# Reading a nanobody interface with barstar

A methionine projected from a helix at the heart of the binding site, offering a greasy side chain among charged and polar neighbors. It belonged to the target, barstar (barnase inhibitor) from Thioalkalivibrio. All structures and outcomes here were computed, not measured, with effects judged by comparing modelled interfaces.

Target sequence: MPPPADPSTLPDWLAGPEPLLELPGGSDPAAVLDALRHGSLDAQHVDLVGVADKAMLLDRLHQALGFGAWFGFNWDALEEALFGPENRSGPERVLVVTGFEGFRERDPAAAEVFVDILRTVARTPGSGLRGAVLVH

Starting nanobody: EVQLVESGGGVVQPGGSLRLSCAASGFSISTYSMYWYRQAAGIERELIASIFASDITTYVDSVKGRFTISRDNSENTMYLQMNSLRAEDTGLYYCAAYRQAGFSSLLYWGQGTLVTVSS

In silico complex, binder last:
Amino acid sequence: MPPPADPSTLPDWLAGPEPLLELPGGSDPAAVLDALRHGSLDAQHVDLVGVADKAMLLDRLHQALGFGAWFGFNWDALEEALFGPENRSGPERVLVVTGFEGFRERDPAAAEVFVDILRTVARTPGSGLRGAVLVH
Amino acid sequence: EVQLVESGGGVVQPGGSLRLSCAASGFSISTYSMYWYRQAAGIERELIASIFASDITTYVDSVKGRFTISRDNSENTMYLQMNSLRAEDTGLYYCAAYRQAGFSSLLYWGQGTLVTVSS
Repeated sequence: MPPPADPSTLPDWLAGPEPLLELPGGSDPAAVLDALRHGSLDAQHVDLVGVADKAMLLDRLHQALGFGAWFGFNWDALEEALFGPENRSGPERVLVVTGFEGFRERDPAAAEVFVDILRTVARTPGSGLRGAVLVH
Repeated sequence: EVQLVESGGGVVQPGGSLRLSCAASGFSISTYSMYWYRQAAGIERELIASIFASDITTYVDSVKGRFTISRDNSENTMYLQMNSLRAEDTGLYYCAAYRQAGFSSLLYWGQGTLVTVSS
């Protein structure tokens, strides 16, 4: 018997350990946000439509996630900011990312680094980040 | 009503200069990240310059050193100074303004201004 396929649905993903889920085109981002919030997660929307490079990605994340004026607009600052505030006691966070495929086509190196940072933070105990849902 | 209106396009010889304006109404540009895109015939629209709400500016390699993006919040207007123009700079130039407002994205586009660089 072959091993089970990687999770491809939101409920299966939530039940497993994987930081990232890619949903196919035609999925409704608002419905994904609502489902995650019904599941008691802090779902945050990150809109990458039209994003062409690292600098624009970091600006979108700065705005979407409410980083302070201290944000340094580099990969190390992003990783630090994604760990969130100390003493966080709220629900785990999930990023719902739209427009990722277009961004990856325009700047594949920056897209790879972004995904690697998301995985690293989500896999770190105590970070408060469950992961990200990429809605294509 | 929210509106972005580009102006300043025209016909210029190679090596010439133009200054584009993007006048905003219905919102204040001071809290938005703003962009210039260009579109040559038959090609998808490409980002060429950005000025973020933080006033950090970025440029694609093909325009670095020749183009300067700026904004005047008191006039609610963004600018693109284009120097040393080349034939490949020919196209429609669009401004855009973006802000994340809570769970919503606000993205506005202008209608474009035509720049033609020809000898």

Each variant was built on the template, meaning the best design so far. Substitutions were always in the binder.

## 1. Positions 33 and 98

The substitutions were Ser33 to Met in CDR1 and Tyr98 to Phe in CDR3. The serine had hydrogen-bonded to target Asp59 and Gln63, while the tyrosine lay against target Arg60 and Gln63.

The pair greatly weakened predicted binding. No reliable pose emerged, but methionine lacks a hydroxyl and may have been too long for this polar spot.

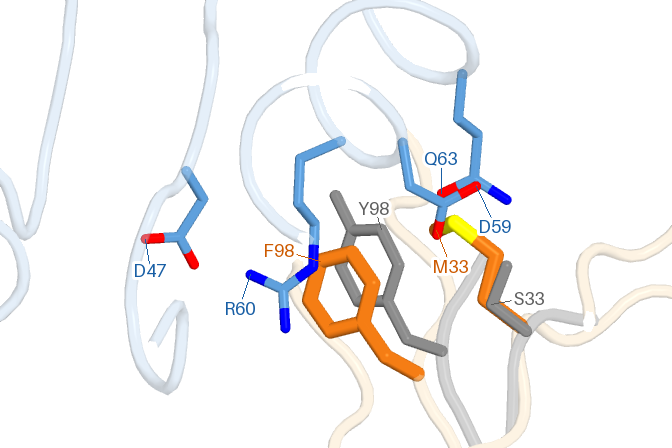
Ser33 to Met and Tyr98 to Phe near target Asp59, Arg60 and Gln63, with old side chains gray, new ones orange and target residues blue. Each close-up shows one of several predicted models, with close polar atoms joined by dashes; some don't hold up in repeat predictions, and the text doesn't count them.

## 2. Positions 35 and 98

Tyr35 to Asn replaced a CDR1 ring resting on target Met56, and Tyr98 to Trp enlarged the ring beside target Arg60 and Gln63.

The model suggested that these left affinity lower than before. The binder's placement was uncertain. Asparagine perhaps covered the methionine poorly, or tryptophan crowded the helix.

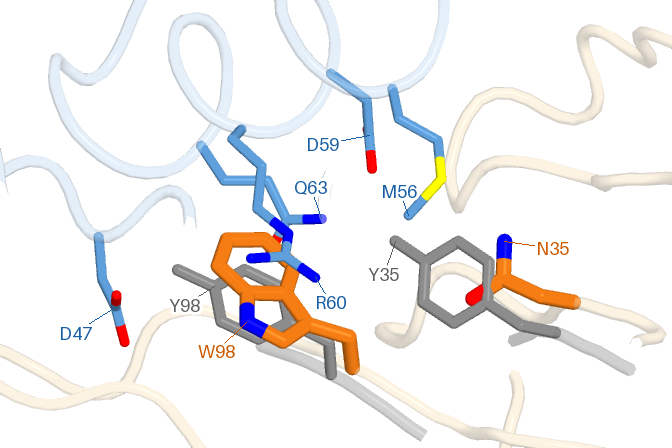
Tyr35 to Asn and Tyr98 to Trp near target Met56, Arg60 and Gln63.

## 3. Positions 98 and 105

Tyr98 to Trp, facing target Arg60 and Gln63, now came with Ser105 to Tyr. That CDR3 serine had hydrogen-bonded to Asp47 on a target strand.

With these substitutions, modelled binding weakened sharply. New contacts could not be assigned, though two larger side chains may have overfilled the space beside CDR3.

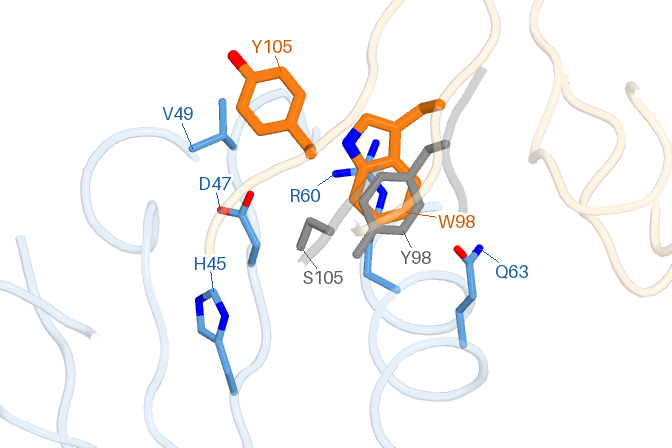
Tyr98 to Trp and Ser105 to Tyr near target Asp47, Arg60 and Gln63.

## 4. Positions 52 and 98

Phe52 to Met changed a CDR2 ring covering target Ala55, Met56 and Asp59. Tyr98 to Asn removed the ring against target Arg60 and Gln63.

Predicted affinity went down steeply, leaving no trustworthy pose. Losing both flat surfaces plausibly deprived the binder of its fit along the helix.

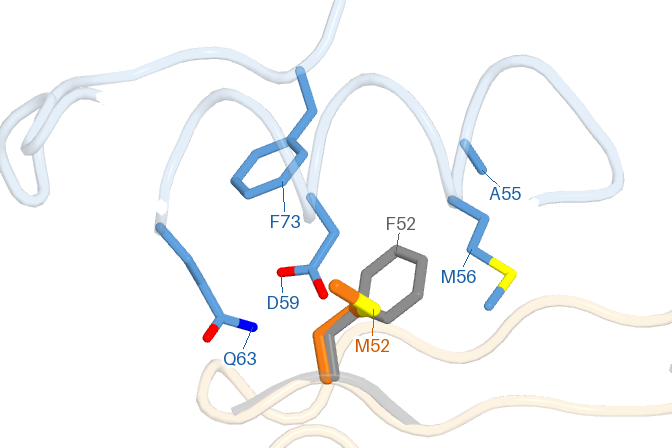
Phe52 to Met, overlaid on the earlier pose, near target Ala55, Met56 and Asp59.

## 5. Positions 98 and 104

Tyr98 to Phe removed the hydroxyl from the ring beside target Arg60 and Gln63. Ser104 to Leu changed a CDR3 residue with no lasting target contact.

Together they improved predicted binding, and this variant became the template. Phe98 kept the same partners, Leu104 made no consistent contact, and binder Gln100 gained a hydrogen bond to the backbone of target Asp47. The loop may have settled better, through either substitution. Because Phe98 was tolerated here, Met33 looked the likelier culprit in variant 1.

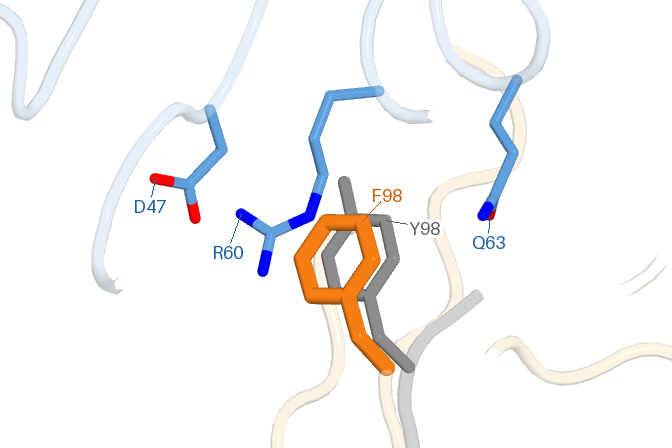
Tyr98 to Phe near target Asp47, Arg60 and Gln63.

## 6. Positions 52 and 100

Phe52 to Ile replaced the ring over target Ala55, Met56 and Asp59, and Gln100 to Ser shortened a CDR3 side chain that bonded to the backbone of target His45 and Asp47.

The model put affinity far lower than before and gave no dependable pose. Serine was probably too short to reach the strand, and branched isoleucine may have fitted the helix poorly.

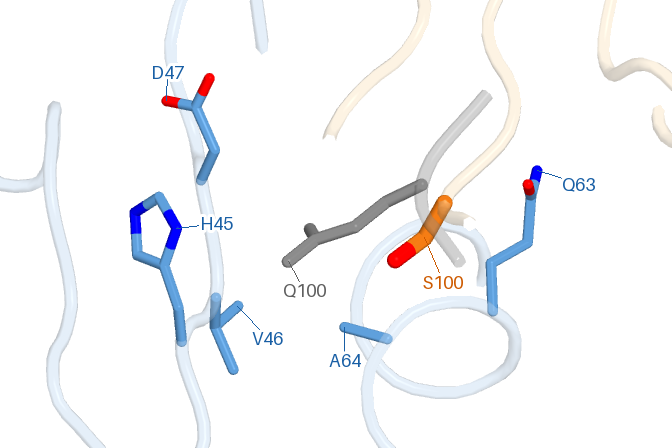
Gln100 to Ser near target His45, Asp47 and Gln63.

## 7. Positions 57 and 107

Thr57 to Ile altered a CDR2 residue without a stable target partner. Leu107 to Tyr altered a CDR3 residue that only grazed target Val49.

With this pair, computed binding improved, and both substitutions entered the template. Tyr107 hydrogen-bonded to target Asp47, while Ile57 still had no regular partner. In the binder framework, Tyr37 lost its bond to the backbone of target Gly50, and Leu47 lost contact with target Ala52. The tyrosine's ring or hydroxyl may have outweighed those losses, although Ile57 could have helped indirectly.

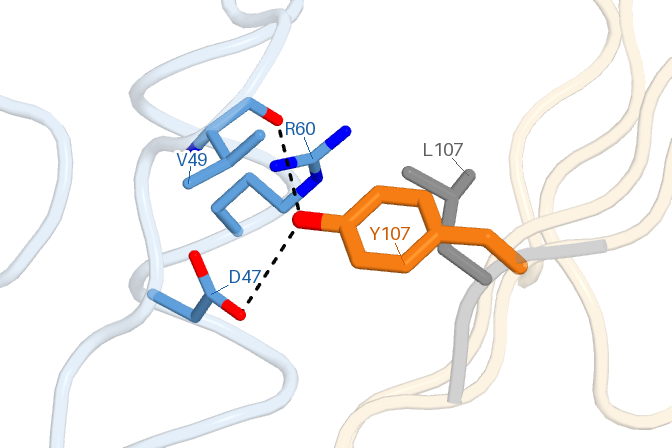
Leu107 to Tyr near target Asp47, Val49 and Arg60.

## 8. Positions 52 and 107

Phe52 to Trp enlarged the ring on target Ala55, Met56 and Asp59, while Tyr107 to Asn shortened the side chain bonded to target Asp47.

Under these substitutions, expected affinity fell a long way. The pose was unresolved, so excess bulk at 52 and lost reach at 107 both remained possible causes.

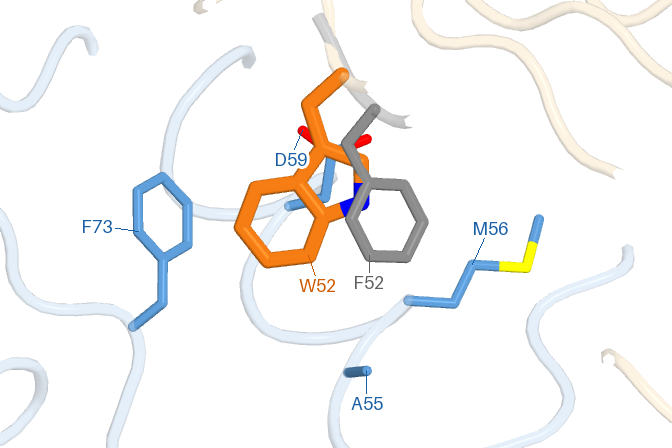
Phe52 to Trp near target Ala55, Met56 and Asp59.

## 9. Positions 54 and 107

Ser54 to Arg changed a CDR2 residue touching target Phe73, and Tyr107 to Phe removed the hydroxyl bonded to target Asp47.

The pair had little effect on predicted binding, so the template stayed. Arg54 hydrogen-bonded to the backbone of target Ala69 and Phe71, whereas Phe107 merely brushed target Val49, Gly50 and Arg60. Binder Leu47 and Thr58 regained contact with target Ala52 and Ala55, respectively. Either gains offset losses, or the tyrosine's bond mattered little.

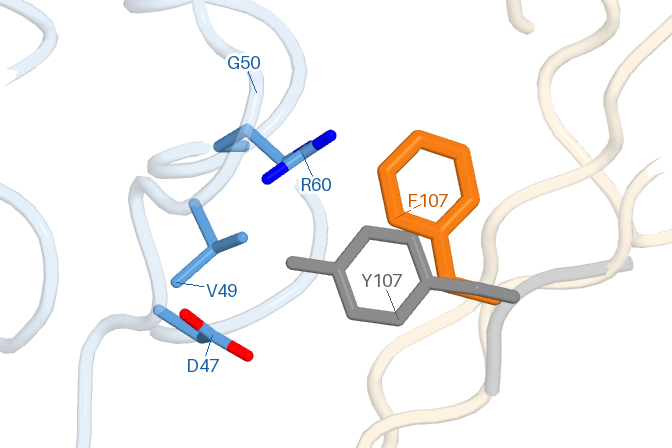
Tyr107 to Phe near target Asp47, Val49, Gly50 and Arg60.

## 10. Positions 35 and 54

Tyr35 to His and Ser54 to Ile changed residues lying against target Met56 and Phe73, respectively.

The model left affinity about where it was, and neither substitution was kept. Both new residues retained those partners. Binder Tyr37 recovered its bond to the backbone of target Gly50, and binder Leu47 touched target Ala52 and Met56. A smaller ring seemed adequate at 35, though the added contacts brought no clear benefit.

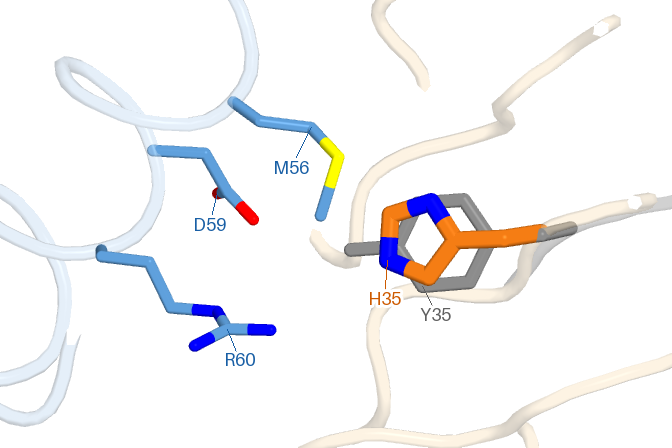
Tyr35 to His near target Met56, Asp59 and Arg60.

## 11. Positions 54 and 101

Ser54 to Ala removed a hydroxyl beside target Phe73. Ala101 to Ile enlarged a CDR3 residue that had no persistent target contact.

With these, predicted binding improved, and the variant became the template. Ala54 still rested on target Phe73, and Ile101 found no steady partner. The contacts therefore did not explain the gain.

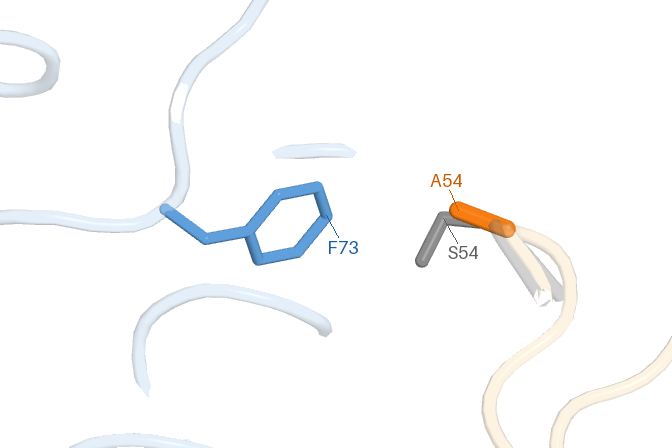
Ser54 to Ala beside target Phe73.

## 12. Positions 33 and 103

Ser33 to Lys replaced the hydrogen-bonding partner of target Asp59 and Gln63. Phe103 to Lys replaced a CDR3 ring nestled against target Leu33 and His45.

Modelled affinity dropped heavily, and the binder could not be placed reliably. Lysine can pair with aspartate, but it may have been too long at 33 and a poor substitute for a nonpolar ring at 103.

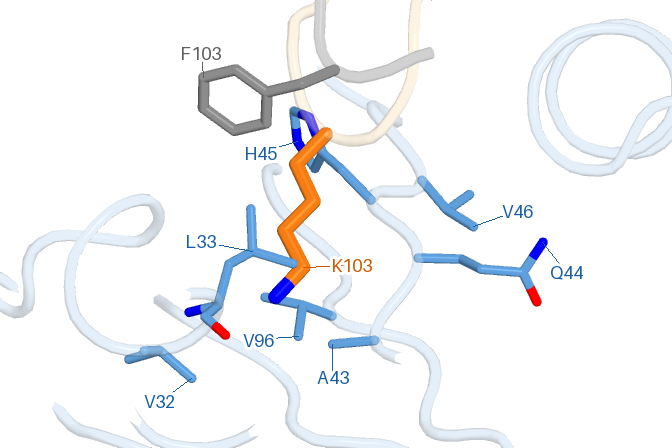
Phe103 to Lys, overlaid on the earlier pose, near target Leu33 and His45.

## 13. Positions 56 and 100

Ile56 to Leu reshaped a CDR2 contact with target Phe73. Gln100 to Ile removed the amide bonded to the backbone of target His45 and Asp47.

The pair greatly weakened predicted binding. Leu56 still touched target Phe73. Ile100 kept its backbone bond to target Gln63 and lay against that residue and Ala64, but the strand bonds vanished, as did the packing of binder Tyr107 on target Asp47. The missing amide seemed the likelier cause, consistent with variant 6, though it was not tested alone.

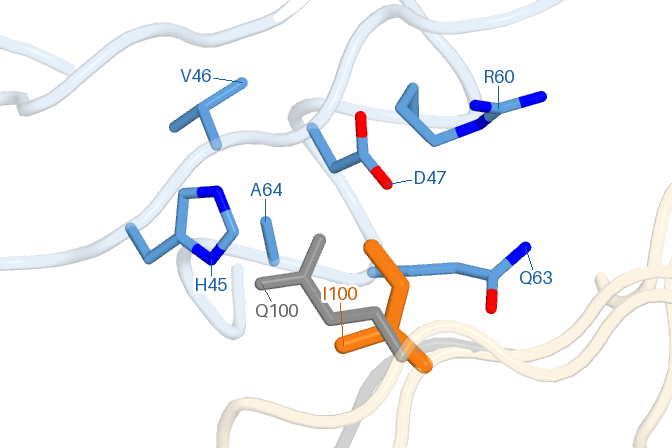
Gln100 to Ile near target His45, Asp47, Gln63 and Ala64.

## 14. Positions 54 and 105

Ala54 to Phe enlarged the residue touching target Phe73, and Ser105 to Gly removed a hydroxyl bonded to target Asp47.

The model suggested much lower affinity, without a credible pose. Since variants with arginine or isoleucine at 54 had held steady, size alone was an unconvincing explanation. The rigid ring may have clashed, or glycine may have cost a bond and loosened CDR3.

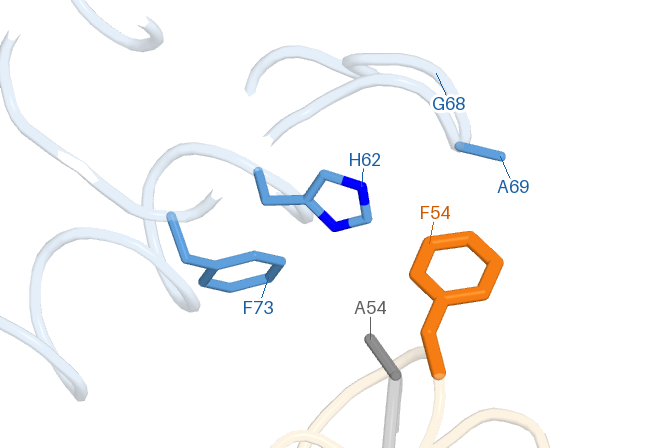
Ala54 to Phe near target His62, Ala69 and Phe73.

## 15. Positions 52 and 56

Phe52 to Trp, over target Ala55, Met56 and Asp59, was combined with Ile56 to Leu, beside target Phe73.

With both, computed binding weakened severely, and the new contacts were uncertain. Tryptophan may have crowded the helix, as suspected in variant 8, but Leu56 had also appeared in a much weaker prediction.

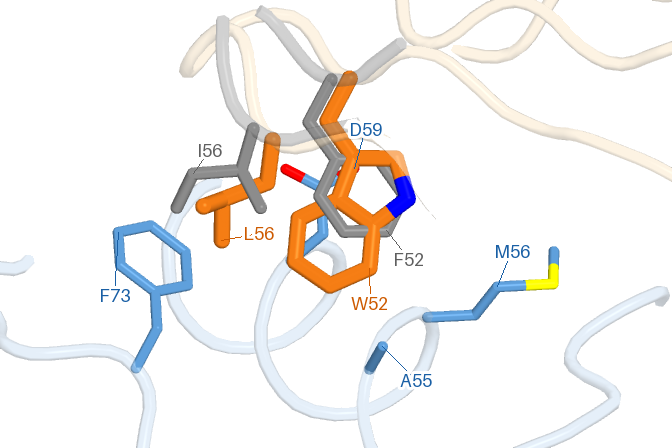
Phe52 to Trp and Ile56 to Leu near target Met56, Asp59 and Phe73.

## The resulting design and what the target favored

Variant 11 was the best overall, carrying Ser54 to Ala, Thr57 to Ile, Tyr98 to Phe, Ala101 to Ile, Ser104 to Leu and Leu107 to Tyr. Its predicted binding was far better than the starting design's, and its interface was modelled with moderate confidence.

Final nanobody: EVQLVESGGGVVQPGGSLRLSCAASGFSISTYSMYWYRQAAGIERELIASIFAADIITYVDSVKGRFTISRDNSENTMYLQMNSLRAEDTGLYYCAAFRQIGFLSLYYWGQGTLVTVSS

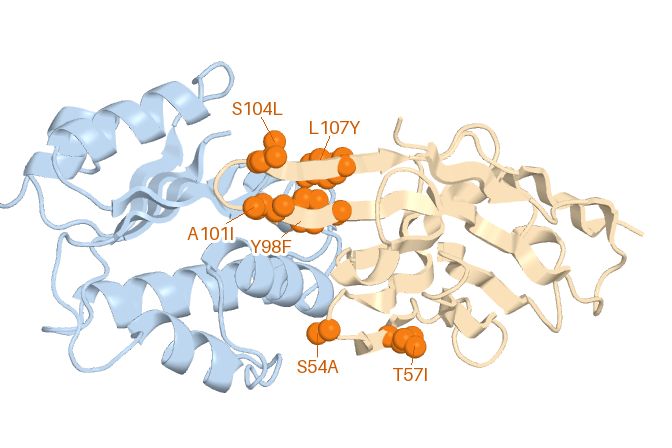
The final complex, with the target pale blue, the binder pale orange and side chains that differ from the start as orange spheres.

Substitutions came in pairs, so preferences at single positions remained inferences. Along the target helix, the predictions favored a small hydrogen-bonding serine at binder position 33, a ring at 35, and phenylalanine at 52 and 98. Beside target Phe73, they favored binder Ala54 and Ile56, with some latitude at 54.

At the target strand, they favored polar groups of suitable reach: binder Gln100 for the backbone, and Ser105 and Tyr107 for target Asp47, although a variant with Phe107 held steady. Binder Phe103 supplied nonpolar cover nearby. Each gain also included a larger aliphatic residue, at 57, 101 or 104, whose role was unexplained.

The predictions argued against tryptophan at 52 or 98, long side chains at 33, giving up the interface rings, and replacing Gln100 or Ser105.